The target is a polyketide cyclase / dehydrase and lipid transport protein from Halobacteria.

Target sequence: MEVAESAVIDAPRAAVVAVVDDPQTQVRVTPALTGIADVRPKPDGGRRMVYGYGVFGLVFTGVLETTTYDPPDRIVFEMTGDLAGEIRWTFESVADGQTRFTYAARYDLSQFPLGGLFRPVVRWFNRRELRRAVENTRRLAETDHETTASGDRVGPHPT

Starting binder sequence: LHFRFFKFKNAEELRQFFRYFKKHFKPLIKSSSLSADDLAIVNFSFNVLQSAEEDDDFSDDEDDIEAMQAAFEAIIKILDKR

A model of the two together, with the target as the first chain:
């Protein structure tokens, strides 16, 4: 089963990458992701880390490992442990200063005895979670980019 | 343990039915000897249905209604094994 959600973000690819390529920020933008631990860098710039994923009181844990680290174009993870699948982020420049960010996930549903009958439920939940994650990423990237672009403005009005 | 299956045509039918179903659901789960896998499916499906009831933005979209229908049928199928 594979799902994907996209948003056009008013920020260049580097700014969008900077938001999602930070485990702490990754937890902030992904509602079901309860935590990231034991982050170990890989020689290529990716990482291996332990994830916690909480859904309606159910907790799933395992390992996320970067399998493709090619910013600002794409970043791909393999997910193992309680969940099995692939996470893919892609960043496409669609205009000057605008990025199409796509968050895609593919899950192996063999862990569910009713897999075929249960697929619409899991697909709906995953689409909803991915939509929230791309929208959170959009808001954070656009806020951070606006703040940097306006960085010479005086903060609180001293006058 | 016999529940009538409904084919939901819209979000309003789903909300009306789920409110009555919810009242009886938790006692049935506590009285059942479900495997860990069956319990996980039941709890996940119940929470999907509950979030649809509570979500003001839940639409009459055919795919959303199909997902809610599947969640309800998954619960009933597991409970009817008892």
């Amino acid at each position: 089963m594979e799902v994907a959600e996209s948003a056009v973000i008013d920020a260049p690819r580097a700014a969008v990458v900077a938001v999602v390529d930070d485990p702490q920020t990754q937890v902030r933008v992904t509602p079901a992701l309860t935590g990231i631990a034991d982050v170990r860098p890989k020689p290529d710039g990716g990482r291996r880390m332990v994830y916690g994923y909480g859904v309606f009181g159910l907790v799933f844990t395992g390992v996320l490992e970067t399998t493709t680290y090619d910013p600002p174009d794409r970043i791909v993870f393999e997910m193992t442990g309680d969940l099995a699948g692939e996470i893919r982020w892609t960043f496409e420049s669609v205009a000057d200063g605008q990025t199409r960010f796509t968050y895609a996930a593919r899950y192996d549903l063999s862990q569910f005895p009713l897999g075929g009958l249960f697929r619409p439920v899991v697909r709906w939940f995953n689409r909803r979670e991915l939509r929230r994650a791309v929208e959170n990423t959009r808001r954070l990237a656009e806020t951070d980019h606006e703040t940097t672009a306006s960085g010479d403005r005086v903060g609180p009005h001293p006058t | 343990l016999h529940f009538r299956f409904f084919k939901f045509k819209n979000a309003e039918e789903l909300r009306q039915f789920f409110r009555y179903f919810k009242k009886h659901f938790k006692p049935l789960i506590k009285s059942s000897s479900l495997s860990a896998d069956d319990l996980a499916i039941v709890n996940f499906s119940f929470n999907v249905l509950q979030s649809a009831e509570e979500d003001d933005d839940f639409s009459d979209d055919e795919d959303d209604i199909e997902a809610m229908q599947a969640a309800f049928e998954a619960i009933i199928k597991i409970l009817d094994k008892r």

All structures and binding changes described here are computed predictions, and none has been checked by experiment.

## Trial 1

With V48->I/E66->R included, the binder is predicted to underperform the starting design. Neither version can be placed reliably on the target, so contacts cannot explain the effect of these changes in helices 2 and 3. The start remains the working design.

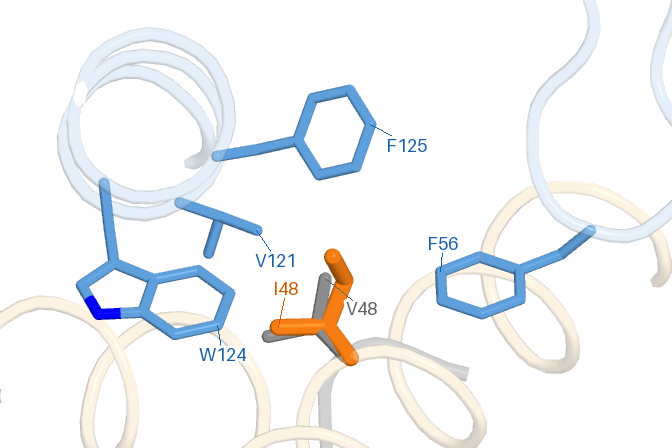
V48->I near target F56, V121, W124 and F125, with the old side chain gray, the new one orange and target residues blue. Throughout, dashed lines are the polar contacts of just the one model drawn; the description keeps to bonds found in a majority of the models.

## Trial 2

The S45->F variant is predicted to be far better able to bind the target. The binder now takes a defined position, with F45 on helix 2 resting against target L114, F118 and V121. The aromatic ring probably anchors this hydrophobic patch as a small, polar serine could not. This becomes the working design.

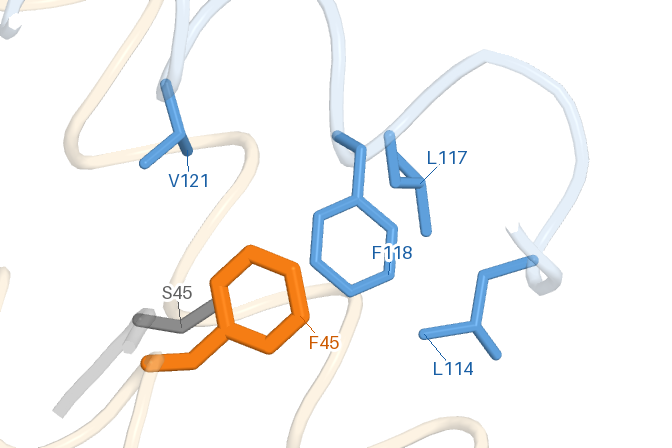
S45->F with target L114, L117, F118 and V121.

## Trial 3

Once F45->H is made, the modelled interaction is severely undermined. The contacts with target L114, F118 and V121 give way to an uncertain placement. Histidine is also aromatic, but is probably too polar for this patch. F45 stays.

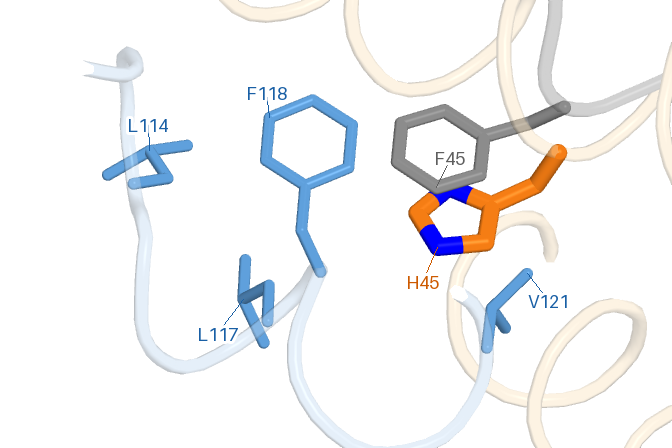
F45->H with target L114, L117, F118 and V121.

## Trial 4

When D63->E is put into the binder, predicted affinity holds. Either acid at this helix 3 position forms a salt bridge with target R127, so the extra length appears to matter little. The change is not kept.

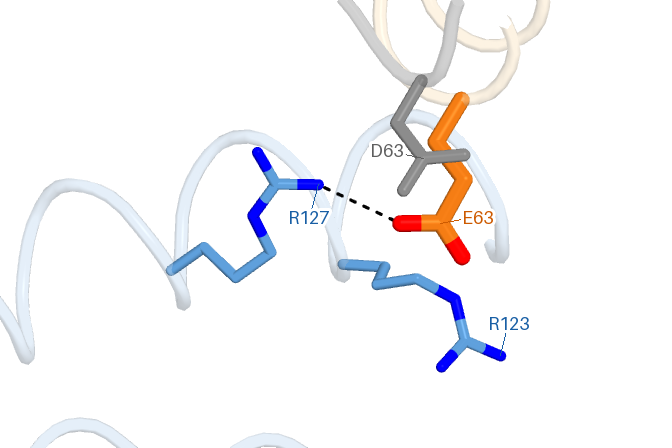
D63->E with target R123 and R127.

## Trial 5

The A74->I variant loses predicted affinity. Both side chains on helix 3 touch target L117, but binder F44 now loses target F118 and V121, and binder I78 loses target L114. The branched isoleucine may wedge the surfaces apart. A74 stays.

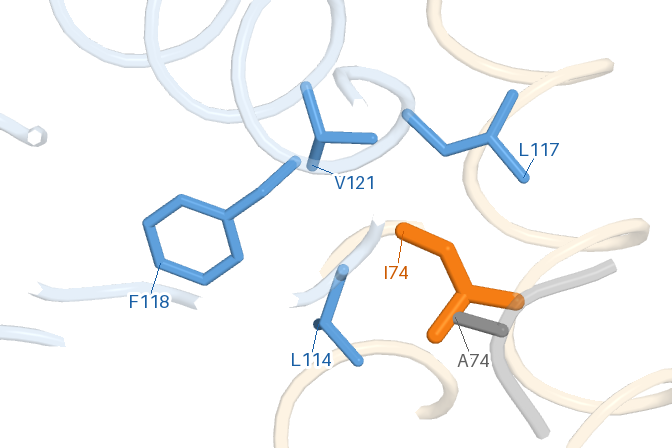
A74->I with target L114, L117, F118 and V121.

## Trial 6

In terms of predicted binding, F6->T/V48->A/D56->P/D63->E is a large improvement over the working design. Binder loop positions 6 and 56 have no lasting target contact before or after, and position 63 keeps its bridge to target R127, although binder D61 loses its own.

Alanine at 48 retains target F56 but gives up V121 and W124. Meanwhile, binder S51 and F58 gain target W124, and F45 gains target L117. The smaller side chain may let helix 2 settle closer, but its effect is not isolated. All four changes are carried forward.

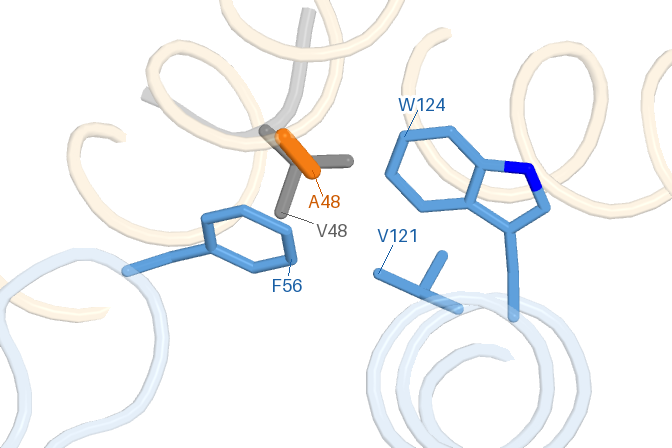
V48->A with target F56, V121 and W124.

## Trial 7

With A67->M/E73->Y included, the binder is expected to track the working design closely. On helix 3, methionine adds target V121 to alanine's contacts with P120 and W124, while position 73 stays against target L117. Binder S51 and M68 lose target W124, which may offset the gain. Neither change is kept.

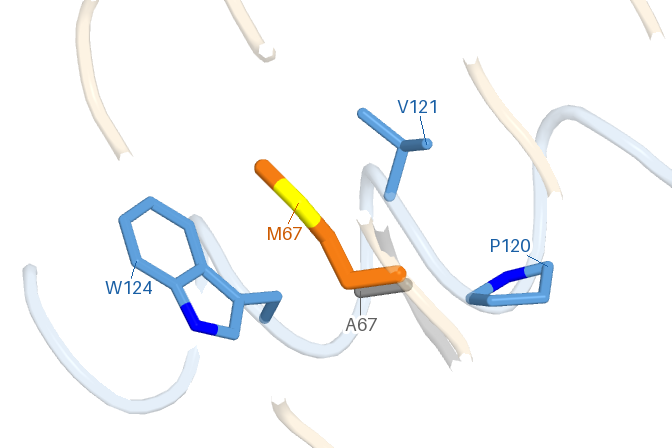
A67->M with target P120, V121 and W124.

## Trial 8

The E63->M/D64->E/A70->E/E73->N variant is predicted to be far less able to bind. M63 trades the salt bridge to target R127 for a glancing contact with R123. E64 still touches target W124 but lacks aspartate's hydrogen bond to it. E70 places a charge against nonpolar target P120, and N73 leaves target L117.

Binder F45, K77 and I78 also lose target L114. The cost cannot be assigned to any one of these helix 3 changes, and all are dropped.

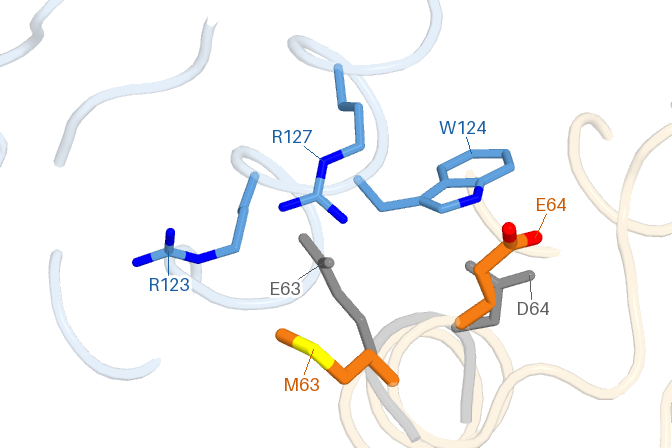
D64->E and E63->M with target R123, W124 and R127.

## Trial 9

Once A48->H/A74->G is made, the modelled interaction is weakened. Histidine reaches target V121 and W124 as well as F56, but binder F58 and M68 lose W124, perhaps through crowding. Glycine only grazes target L114 and L117, where alanine sat against L117, and may also loosen helix 3. Both alanines stay.

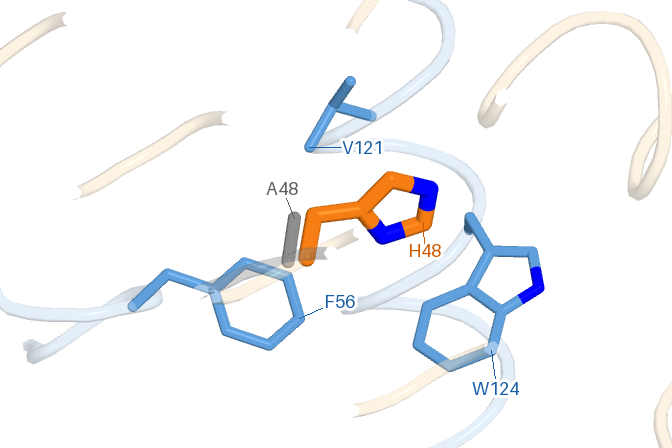
A48->H with target F56, V121 and W124.

## Trial 10

When F44->M/A52->V is put into the binder, predicted affinity falls sharply. F44 on helix 2 spans target V55, F56, L58, F118 and V121, whereas methionine misses F56 and V121. Position 52 touches target W124 either way.

Binder I41, F45 and S51 each lose a contact, while D64 gains a bridge to target R127 and A70 reaches target L117. Removing the broad ring is a plausible cause, though the branched valine may also suit the helix poorly. The pair is dropped.

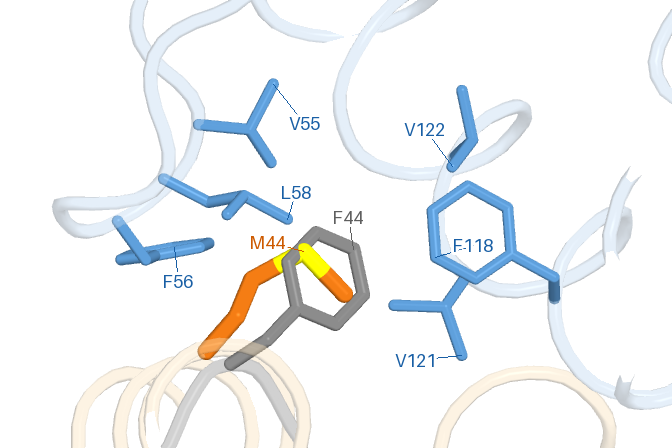
F44->M with target V55, F56, L58, F118, V121 and V122.

## Trial 11

The N43->D/F58->M/E63->D/A67->F variant loses predicted affinity. Position 43 on helix 2 gives up a marginal contact with target F56, and loop position 58 stays against target W124. D63 bridges target R123 as well as R127, and F67 adds target V121. Binder K77 gains target L117, while M68 loses target W124. These mostly favorable contacts do not explain the decline, and the set is not kept.

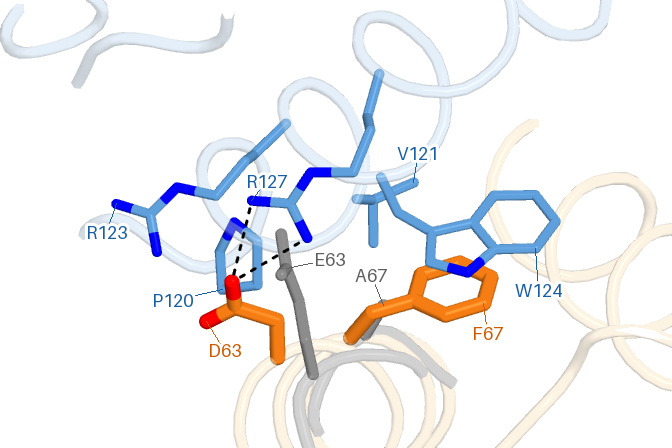
A67->F and E63->D with target P120, V121, R123, W124 and R127.

## Trial 12

In terms of predicted binding, F45->Y/K77->E is a large step backward. Tyrosine forms a hydrogen bond to the backbone of target F118 and keeps F118 and V121, but loses L114 and L117. On helix 3, position 77 leaves target L114 and only brushes L117. Binder I41 loses target F118, while A70 gains L117. The hydrogen bond seems a poor exchange for nonpolar contact, though either change could be responsible. Both are dropped.

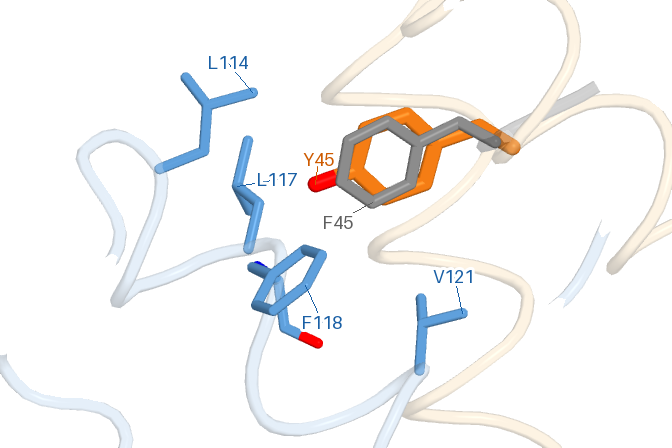
F45->Y with target L114, L117, F118 and V121.

## Trial 13

With E63->M/E73->I included, the binder is predicted to underperform the working design. Methionine lies along target R123 and R127 but cannot pair with their charges, and I73 keeps target L117. Binder D61 picks up a bridge to R127, while S51 loses target W124 and K77 loses target L114. The missing acid at 63 may contribute. Neither change is kept.

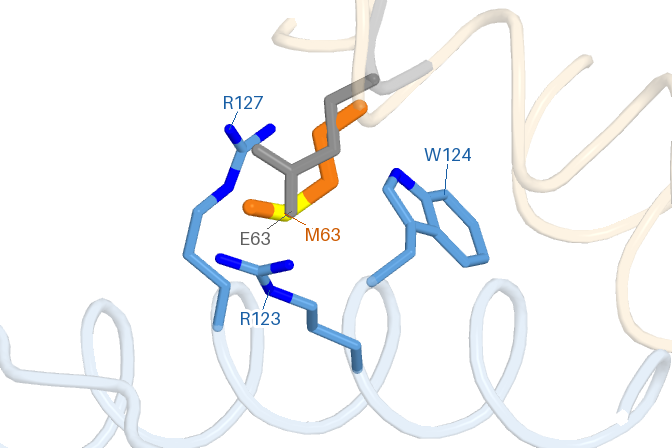
E63->M with target R123, W124 and R127.

## Trial 14

The A48->Q/A74->K variant is predicted to be far less able to bind. The alanines touched target F56 and L117, respectively, and without them the binder has no reliable placement. Long polar side chains probably fit poorly in these close, hydrophobic spaces. Both alanines stay.

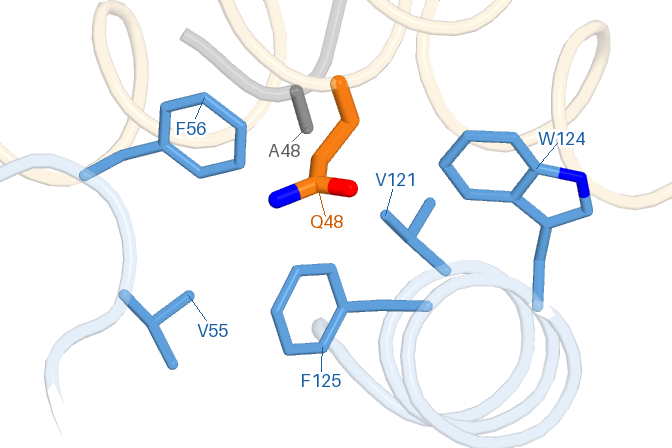
A48->Q with target V55, F56, V121, W124 and F125.

## Trial 15

Once I76->F is made, the modelled interaction is essentially preserved. Neither side chain at this helix 3 position makes lasting contact with the target, which fits the neutral result. I76 stays.

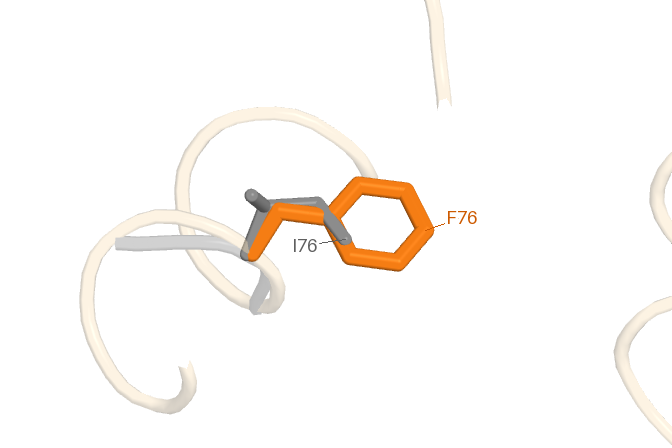
I76->F, with no target residue close enough to be drawn.

## Trial 16

When A40->K/A52->M is put into the binder, predicted affinity rises. Position 40 on helix 2 only skims target L58 in either form. Methionine at 52 keeps target W124 and extends to V121, while binder D55 gains W124 and M68 loses it. The flexible, nonpolar methionine plausibly fills space beside the tryptophan, although it is not tested alone. Both changes enter the working design.

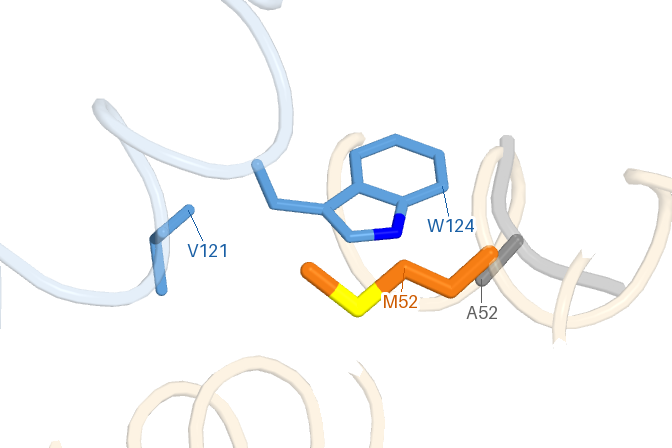
A52->M with target V121 and W124.

## Trial 17

The F45->V variant loses predicted affinity. Of target L114, L117, F118 and V121, valine reaches only F118. Binder I41 loses that residue, and E73 and A74 lose target L117, although F44 gains target P113. Hydrophobicity alone appears insufficient without the reach of the ring. F45 stays.

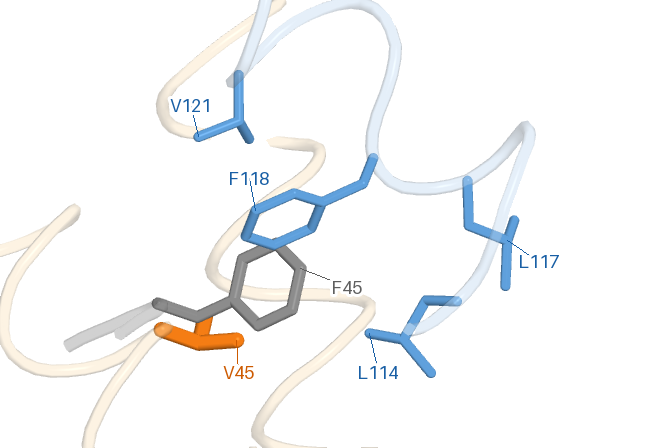
F45->V with target L114, L117, F118 and V121.

## Trial 18

In terms of predicted binding, E63->K/I78->M is a step backward. E63 bridges both target R123 and R127 in the working design, whereas lysine brings a positive charge close to R123. Position 78 on helix 3 keeps target L114. Binder N47 and D64 lose their hydrogen bonds to the target F56 backbone and W124, respectively. Repulsion is a likely contributor, and the pair is dropped.

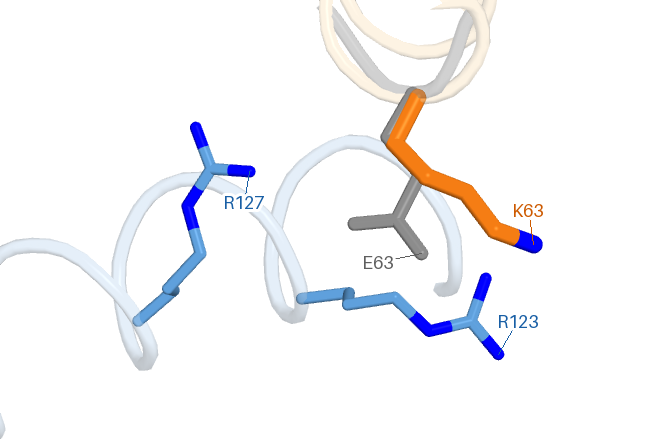
E63->K with target R123 and R127.

## Final design and target preferences

The best design comes from trial 16 and is predicted to bind far better than the start, with a confidently modelled interface. It carries F6->T/A40->K/S45->F/V48->A/A52->M/D56->P/D63->E.

Final binder sequence: LHFRFTKFKNAEELRQFFRYFKKHFKPLIKSSSLSADDLKIVNFFFNALQSMEEDPDFSDDEEDIEAMQAAFEAIIKILDKR

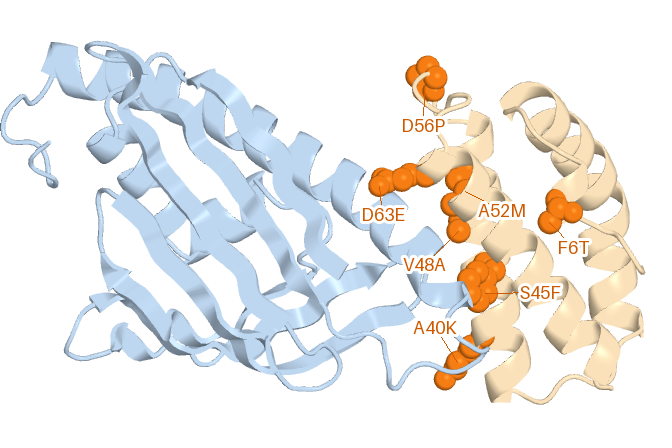
The final complex, with the target pale blue, the binder pale orange and side chains that differ from the start as orange spheres.

The predictions favor two phenylalanines on binder helix 2. F45 covers target L114, L117, F118 and V121 and has the clearest support, since serine, histidine and valine each do worse in direct comparison. F44 extends the hydrophobic contact to target V55, F56 and L58.

Alanine is favored at binder 48 and 74, facing target F56 and L117, although only 74 is tested alone. Target W124 is best surrounded, with methionine at binder 52, phenylalanine at 58 and a hydrogen-bonding aspartate at 64, though none of these is varied alone. Binder 63 favors an acid, either aspartate or glutamate, opposite target R123 and R127.

The models argue against polar or small side chains at 45, bulk at 48 or 74, and a neutral or positive residue at 63. Extra contacts from a larger side chain do not ensure better predicted binding, especially when neighboring residues lose theirs.